The binder covered a patch on 5-carboxymethyl-2-hydroxymuconate isomerase from Acinetobacter, formed by two helices and their adjoining loops. This surface mixed charged and polar side chains with alanine, leucine and stretches of loop backbone.

Target sequence: MPHIHLEYSDQLQALEMKPLLSRINRTLVENGLFGNASDIKSRAICQQDYVIGLDESAQAYVHAKISILKGRSTALKQEISRTVLEVLQDYLPPQNELTLQLCVEILEMDPDIYSKAIIHP

Starting design, an 89-residue minibinder: SPFAGYSEDALRDRAIRAFVYAVRAARGDMRVSEEDLREMARAIAEFLRRYPDDPEFRRLYENLERVVREGEARGNPSARALRRYLEAQ

Computed backbone of the complex, before any changes:
Amino acid sequence: MPHIHLEYSDQLQALEMKPLLSRINRTLVENGLFGNASDIKSRAICQQDYVIGLDESAQAYVHAKISILKGRSTALKQEISRTVLEVLQDYLPPQNELTLQLCVEILEMDPDIYSKAIIHP
Amino acid sequence: SPFAGYSEDALRDRAIRAFVYAVRAARGDMRVSEEDLREMARAIAEFLRRYPDDPEFRRLYENLERVVREGEARGNPSARALRRYLEAQ
């Protein structure tokens, strides 16, 4: 069951993150990388206390962590990370006087110790 | 076969990349030449021929079939071309 965490520096706080999260989820399903959109839980967190490198130039970052159950091939995980990176690049065009670093990481969860339940209304 | 020297891992890598681009083309999300679509279909078909019971790729192929059918219904030329090339191999 995918969990997506976006962490971003506060120079980007004016950007609407909910549309970005929605686009990530939609693209992953539409490209056939996940079968059920309702299983993807995505969130974003603005970071105010961060340092990029030696803090000598105007920089911002977005770090996407994609937690998925173990068992997918390396090739499929590479396509998932590349797909999310492309969505980030398309949503976050070059910023004037600001270097933007976009990073996507795949994390694996052990299905034997992952637990989920659904409570219906 | 252009894939005669491919290991399972190499063919899987090639076929998964072909699958993702084929889905994008059939959705209208990217423009892909007929030659490239044919090469994608060949890679996909070859993986399924060698490893017909692979559960990861079977699920990917089921999704590709759905997307191609939807694209054909919309008149997408890449979806129609992919149908032809997948059926030819």
């Amino acid at each position: 069951m995918p969990h997506i965490h976006l962490e971003y520096s506060d120079q980007l706080q004016a950007l609407e993150m909910k549309p970005l999260l929605s686009r990530i989820n939609r693209t992953l399903v539409e490209n056939g990388l996940f079968g059920n959109a309702s299983d993807i839980k995505s969130r974003a967190i603005c970071q105010q206390d961060y340092v990029i490198g030696l803090d000598e130039s105007a920089q911002a970052y977005v770090h996407a962590k994609i937690s998925i159950l173990k068992g997918r091939s390396t090739a499929l995980k590479q396509e998932i990370s590349r797909t999310v990176l492309e969505v980030l690049q398309d949503y976050l065009p070059p910023q004037n006087e600001l270097t933007l670093q976009l990073c996507v990481e795949i994390l694996e969860m052990d299905p034997d110790i992952y637990s989920k339940a659904i409570i219906h209304p | 076969s252009p894939f005669a020297g491919y290991s399972e891992d190499a063919l899987r890598d090639r076929a998964i990349r072909a699958f993702v681009y084929a889905v994008r083309a059939a959705r209208g999300d990217m423009r892909v030449s007929e030659e490239d679509l044919r090469e994608m279909a060949r890679a996909i078909a070859e993986f399924l021929r060698r490893y017909p019971d692979d559960p990861e790729f079977r699920r990917l192929y089921e999704n590709l079939e759905r997307v191609v059918r939807e694209g054909e219904a919309r008149g997408n030329p890449s979806a129609r071309a992919l149908r032809r090339y997948l059926e030819a191999q």

All structures and binding effects described here were predicted by computation, and none was measured. Each trial made one substitution in the binder and was compared with the best design so far, initially the starting design.

Trial 1 was p.Val20Tyr, in the binder's first helix, where valine rested against target Glu79. The variant was expected to be a weaker binder. It could not be placed reliably on the target, perhaps because the site had too little room for an aromatic ring.

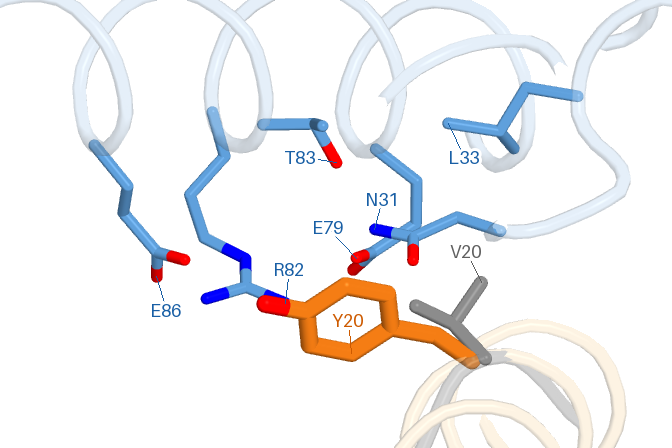
Binder p.Val20Tyr on the earlier pose, near target Asn31, Leu33 and Glu79, with the old side chain gray, the new one orange and target residues blue. In every panel, a dashed line is a polar contact in that particular model; only those that persist from model to model count as bonds in the text.

In trial 2, p.Phe19Pro replaced a first-helix ring that lay against target Gly32. This was predicted to diminish binding greatly, and no dependable binding position emerged. Proline lacks a backbone amide hydrogen, so it probably disturbed the helix as well as uncovering the glycine.

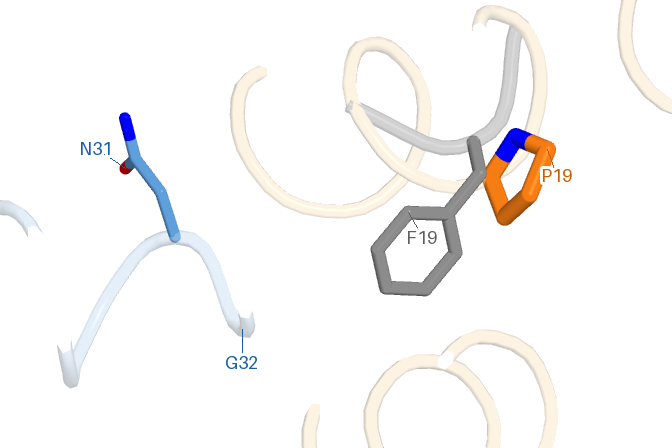
Binder p.Phe19Pro on the earlier pose, beside target Asn31 and Gly32.

Trial 3 made p.Glu56Tyr in the third helix. The glutamate hydrogen-bonded to the backbone and side chain of target Ser73 and nestled against Ser73 and Leu76. The substitution was expected to reduce affinity sharply. The modelled complex was uncertain, but tyrosine presumably could not reproduce the carboxylate's paired hydrogen bonds.

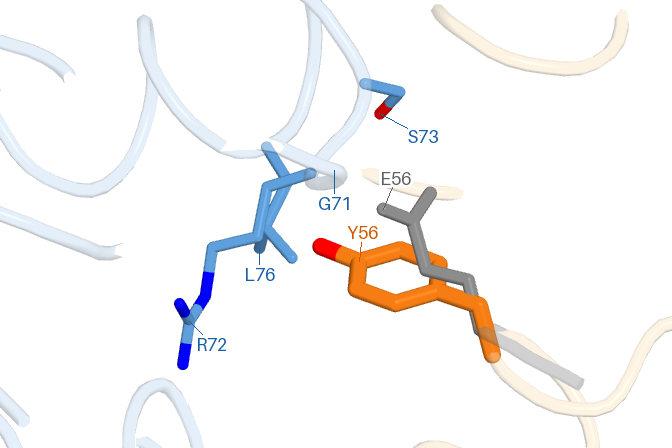
Binder p.Glu56Tyr on the earlier pose, near target Ser73 and Leu76.

Trial 4, p.Arg12Tyr, changed a first-helix arginine that only grazed target Ser73. A weaker binder was predicted. No reliable arrangement was found, and so faint an original contact did not readily explain the loss.

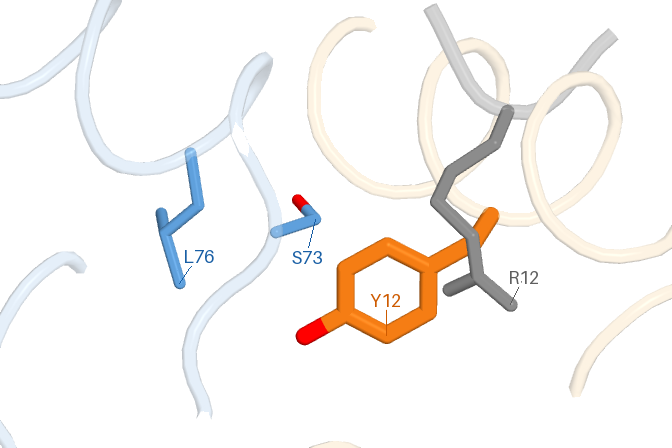
Binder p.Arg12Tyr with target Ser73 and Leu76.

In trial 5, p.Arg24Leu removed a first-helix arginine that leaned on target Asn31 and formed a salt bridge with target Glu86. Predicted affinity fell steeply, and the binder's placement became uncertain. Leucine, shorter and uncharged, probably suited these polar neighbors poorly.

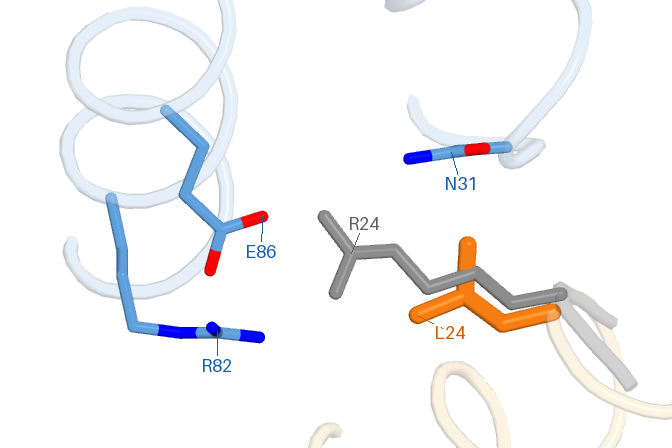
Binder p.Arg24Leu on the earlier pose, near target Asn31, Arg82 and Glu86.

Trial 6 was p.Tyr21Arg, at a first-helix tyrosine that just brushed target Arg82. It was predicted to boost binding greatly and was carried forward in the best design so far. The new arginine made no lasting contact with the target, so direct contacts did not explain the gain. An effect on the binder's own helix or overall charge was possible.

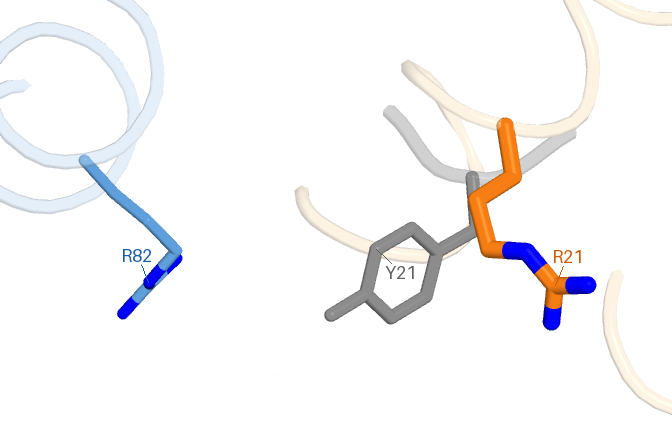
Binder p.Tyr21Arg with target Arg82.

Trial 7 introduced p.Leu60Asn in the third helix, where leucine scarcely reached target Gly32. The variant was expected to be a much weaker binder and had no trustworthy modelled position. The leucine may have supported the binder's own packing, a job for which small, polar asparagine is ill suited.

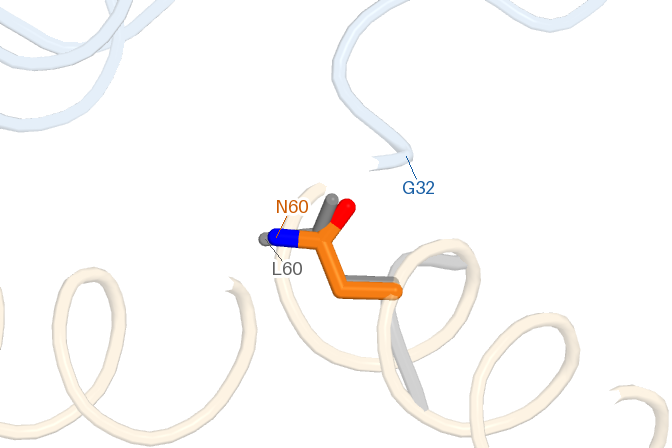
Binder p.Leu60Asn on the earlier pose, near target Gly32.

In trial 8, p.Glu56Gln altered the glutamate that held target Ser73 and touched Leu76. This was predicted to diminish binding severely. The binder shifted, and its Gln56 hydrogen-bonded to the backbone of target Gly32 and lay against Gly35. Binder Val20 lost target Leu33, while binder Val23 and Arg24 lost target Asn31. Since both tyrosine and the similarly sized glutamine fared badly, the carboxylate itself probably anchored the binder at Ser73.

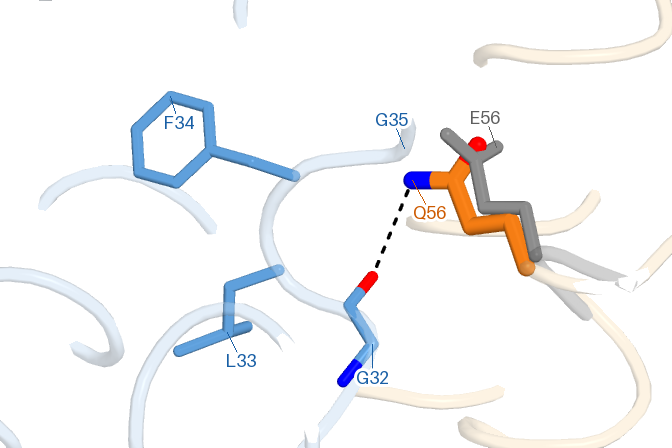
Binder p.Glu56Gln, with the old binder laid onto the new pose, near target Gly32 through Gly35.

Trial 9 applied p.Arg12Tyr to the design carrying Arg21, in which binder Arg12 rested on target Ser73 and Ala75. It was expected to reduce affinity greatly. The complex could not be modelled with confidence. A flexible arginine may have followed this edge of the site better than a rigid ring could.

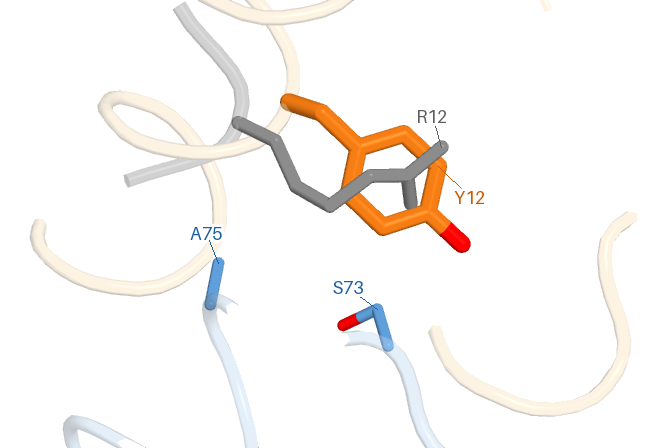
Binder p.Arg12Tyr with target Ser73 and Ala75.

Trial 10, p.Val20Asn, replaced a valine that now sat among target Asn31, Leu33 and Glu79. A far weaker binder was predicted, with no dependable placement. Asparagine is near valine in size, so the likely cost was burying a polar amide where a nonpolar group had fitted.

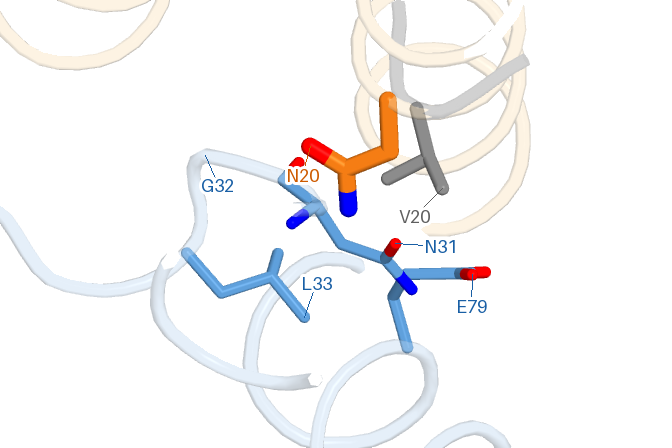
Binder p.Val20Asn on the earlier pose, among target Asn31, Leu33 and Glu79.

In trial 11, p.Arg17Leu removed a first-helix positive charge that lay close to another, target Arg82. The substitution was predicted to diminish binding greatly and left the binding geometry unresolved. Any relief of repulsion was apparently outweighed by something else the arginine supplied.

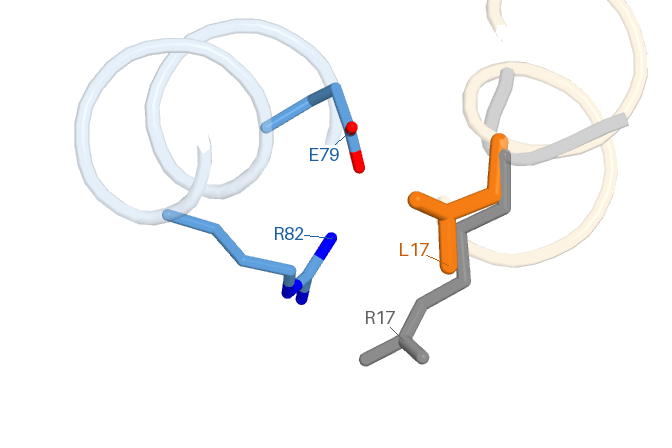
Binder p.Arg17Leu on the earlier pose, near target Glu79 and Arg82.

Trial 12 made p.Asp29His in a binder loop, where the negative aspartate lay close to the likewise negative target Glu30. It was expected to enhance affinity and joined Arg21 in the best design so far. The histidine settled against Glu30, while binder Arg27 exchanged its salt bridge to that residue for hydrogen bonds to the backbone of target Val29 and Glu30. Reduced repulsion, added packing and the repositioned arginine could each have contributed.

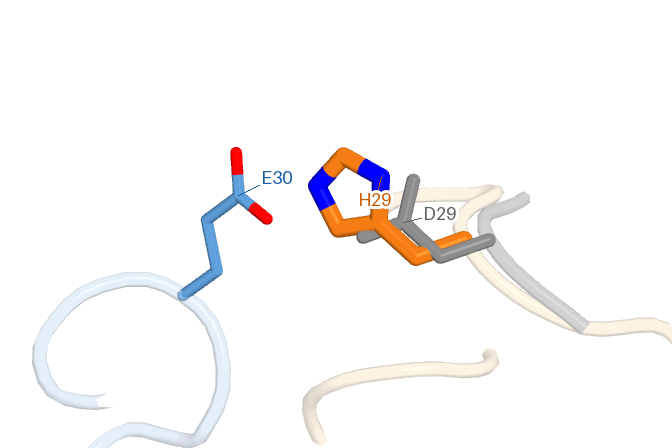
Binder p.Asp29His with target Glu30.

Trial 13, p.Val23Ala, shortened a first-helix side chain that pressed on target Asn31. The variant was expected to be a much weaker binder. Alanine only skimmed target Glu30. Binder Arg27 regained its Glu30 salt bridge and hydrogen-bonded to Asn31 but released the backbone of target Val29. Binder Arg59 met target Phe34, whereas binder Arg17 and Phe19 lost their packing against target Arg82 and Gly32, respectively. Valine's bulk probably helped seat the whole helix.

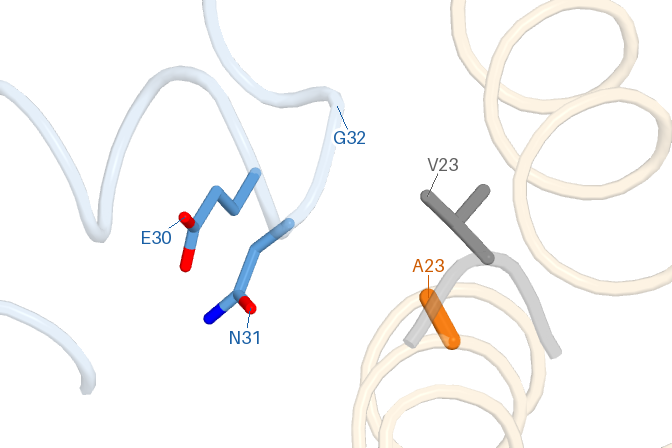
Binder p.Val23Ala with target Glu30, Asn31 and Gly32.

Trial 14 tested p.Val20Tyr alongside Arg21 and His29, replacing the valine that touched target Asn31, Leu33 and Glu79. Predicted affinity dropped sharply, and no reliable complex emerged. Together, the tyrosine and asparagine variants suggested that this position needed both compactness and nonpolar character.

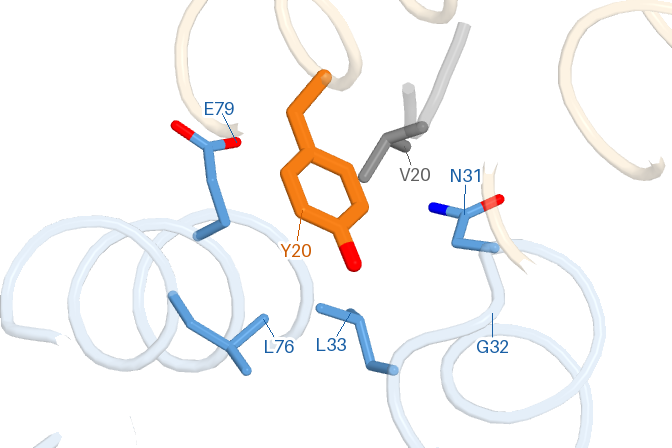
Binder p.Val20Tyr with target Asn31, Leu33, Leu76 and Glu79.

In trial 15, p.Ile16Phe changed a first-helix isoleucine that fitted against target Ala75, Leu76 and Glu79. This was predicted to diminish binding greatly, leaving the binder's position in doubt. Both residues are hydrophobic, so shape was the likely problem, with a broad ring crowding the target helix.

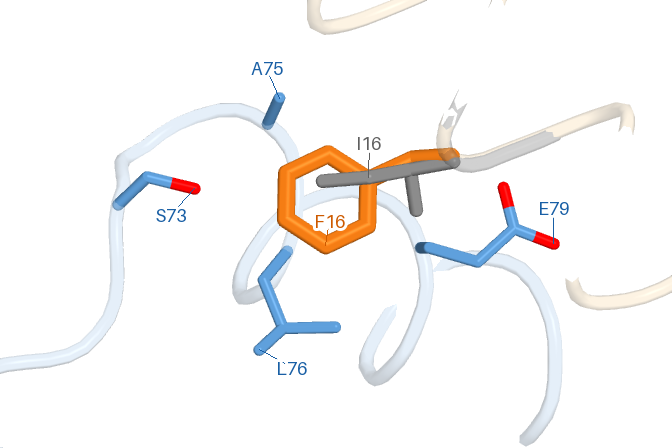
Binder p.Ile16Phe on the earlier pose, near target Ala75, Leu76 and Glu79.

Trial 16 was p.Arg17Ser, at an arginine that now lay against target Arg82 despite their like charges. It was expected to reduce affinity. Serine made only glancing contact with target Glu79. As leucine had also lost ground, arginine's long reach or its charge near Glu79 may have been useful.

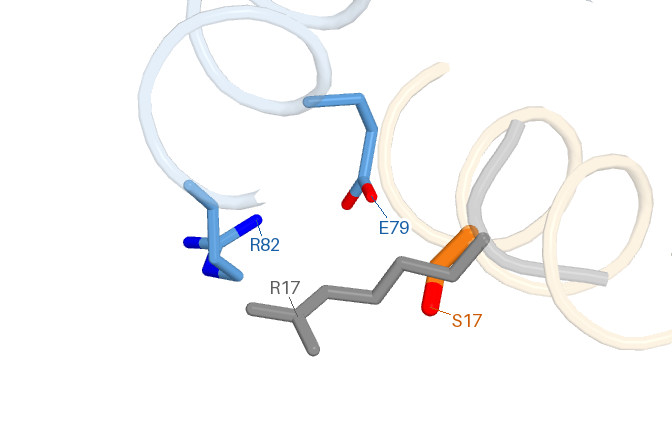
Binder p.Arg17Ser with target Glu79 and Arg82.

In trial 17, p.Phe19Tyr added a hydroxyl to the ring covering target Gly32. The variant was expected to be a stronger binder, and the substitution was kept. Tyrosine preserved the packing and added a hydrogen bond to the glycine's backbone. Having no side chain, glycine probably let both ring and hydroxyl approach closely.

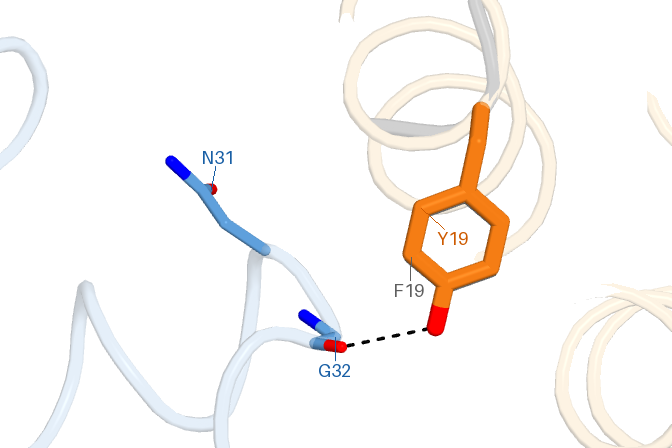
Binder p.Phe19Tyr with target Asn31 and Gly32.

The best design overall combined p.Phe19Tyr, p.Tyr21Arg and p.Asp29His. It was expected to be a far stronger binder than the starting design, and its interface was modelled with confidence.

Final sequence: SPFAGYSEDALRDRAIRAYVRAVRAARGHMRVSEEDLREMARAIAEFLRRYPDDPEFRRLYENLERVVREGEARGNPSARALRRYLEAQ

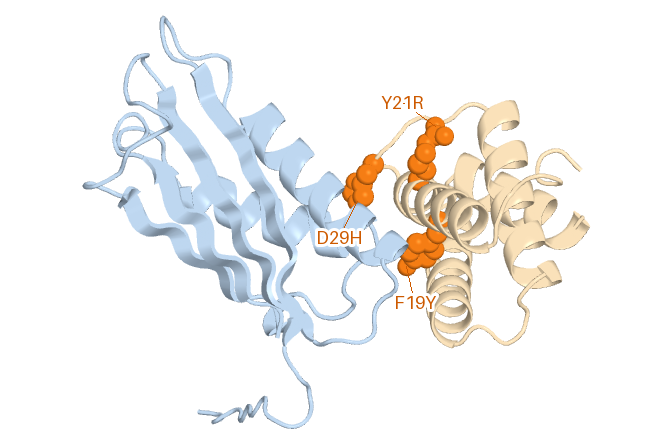
The whole final complex, with the target pale blue, the binder pale orange and side chains that differ from the start as orange spheres.

For this target, the predictions favored a first helix with closely fitted, branched nonpolar side chains: binder Ile16 against target Ala75, Leu76 and Glu79, binder Val20 among target Asn31, Leu33 and Glu79, and binder Val23 on target Asn31. Around these, they favored hydrogen bonds to the target's backbone, from binder Tyr19 to Gly32, from binder Arg27 to Val29 and Glu30, and from the carboxylate of binder Glu56 to Ser73. Histidine was preferred to aspartate at binder position 29, beside target Glu30. Arginine outperformed the alternatives tried at binder positions 12, 17, 21 and 24, although contacts accounted for this only in part.

The changes to avoid in the binder, according to the predictions, were aromatic rings at 16 or 20, asparagine at 20 or 60, a smaller side chain at 23, proline at 19 and loss of the carboxylate at 56. Nearby like charges had to be judged individually, since removing one improved predicted binding at position 29 and worsened it at position 17.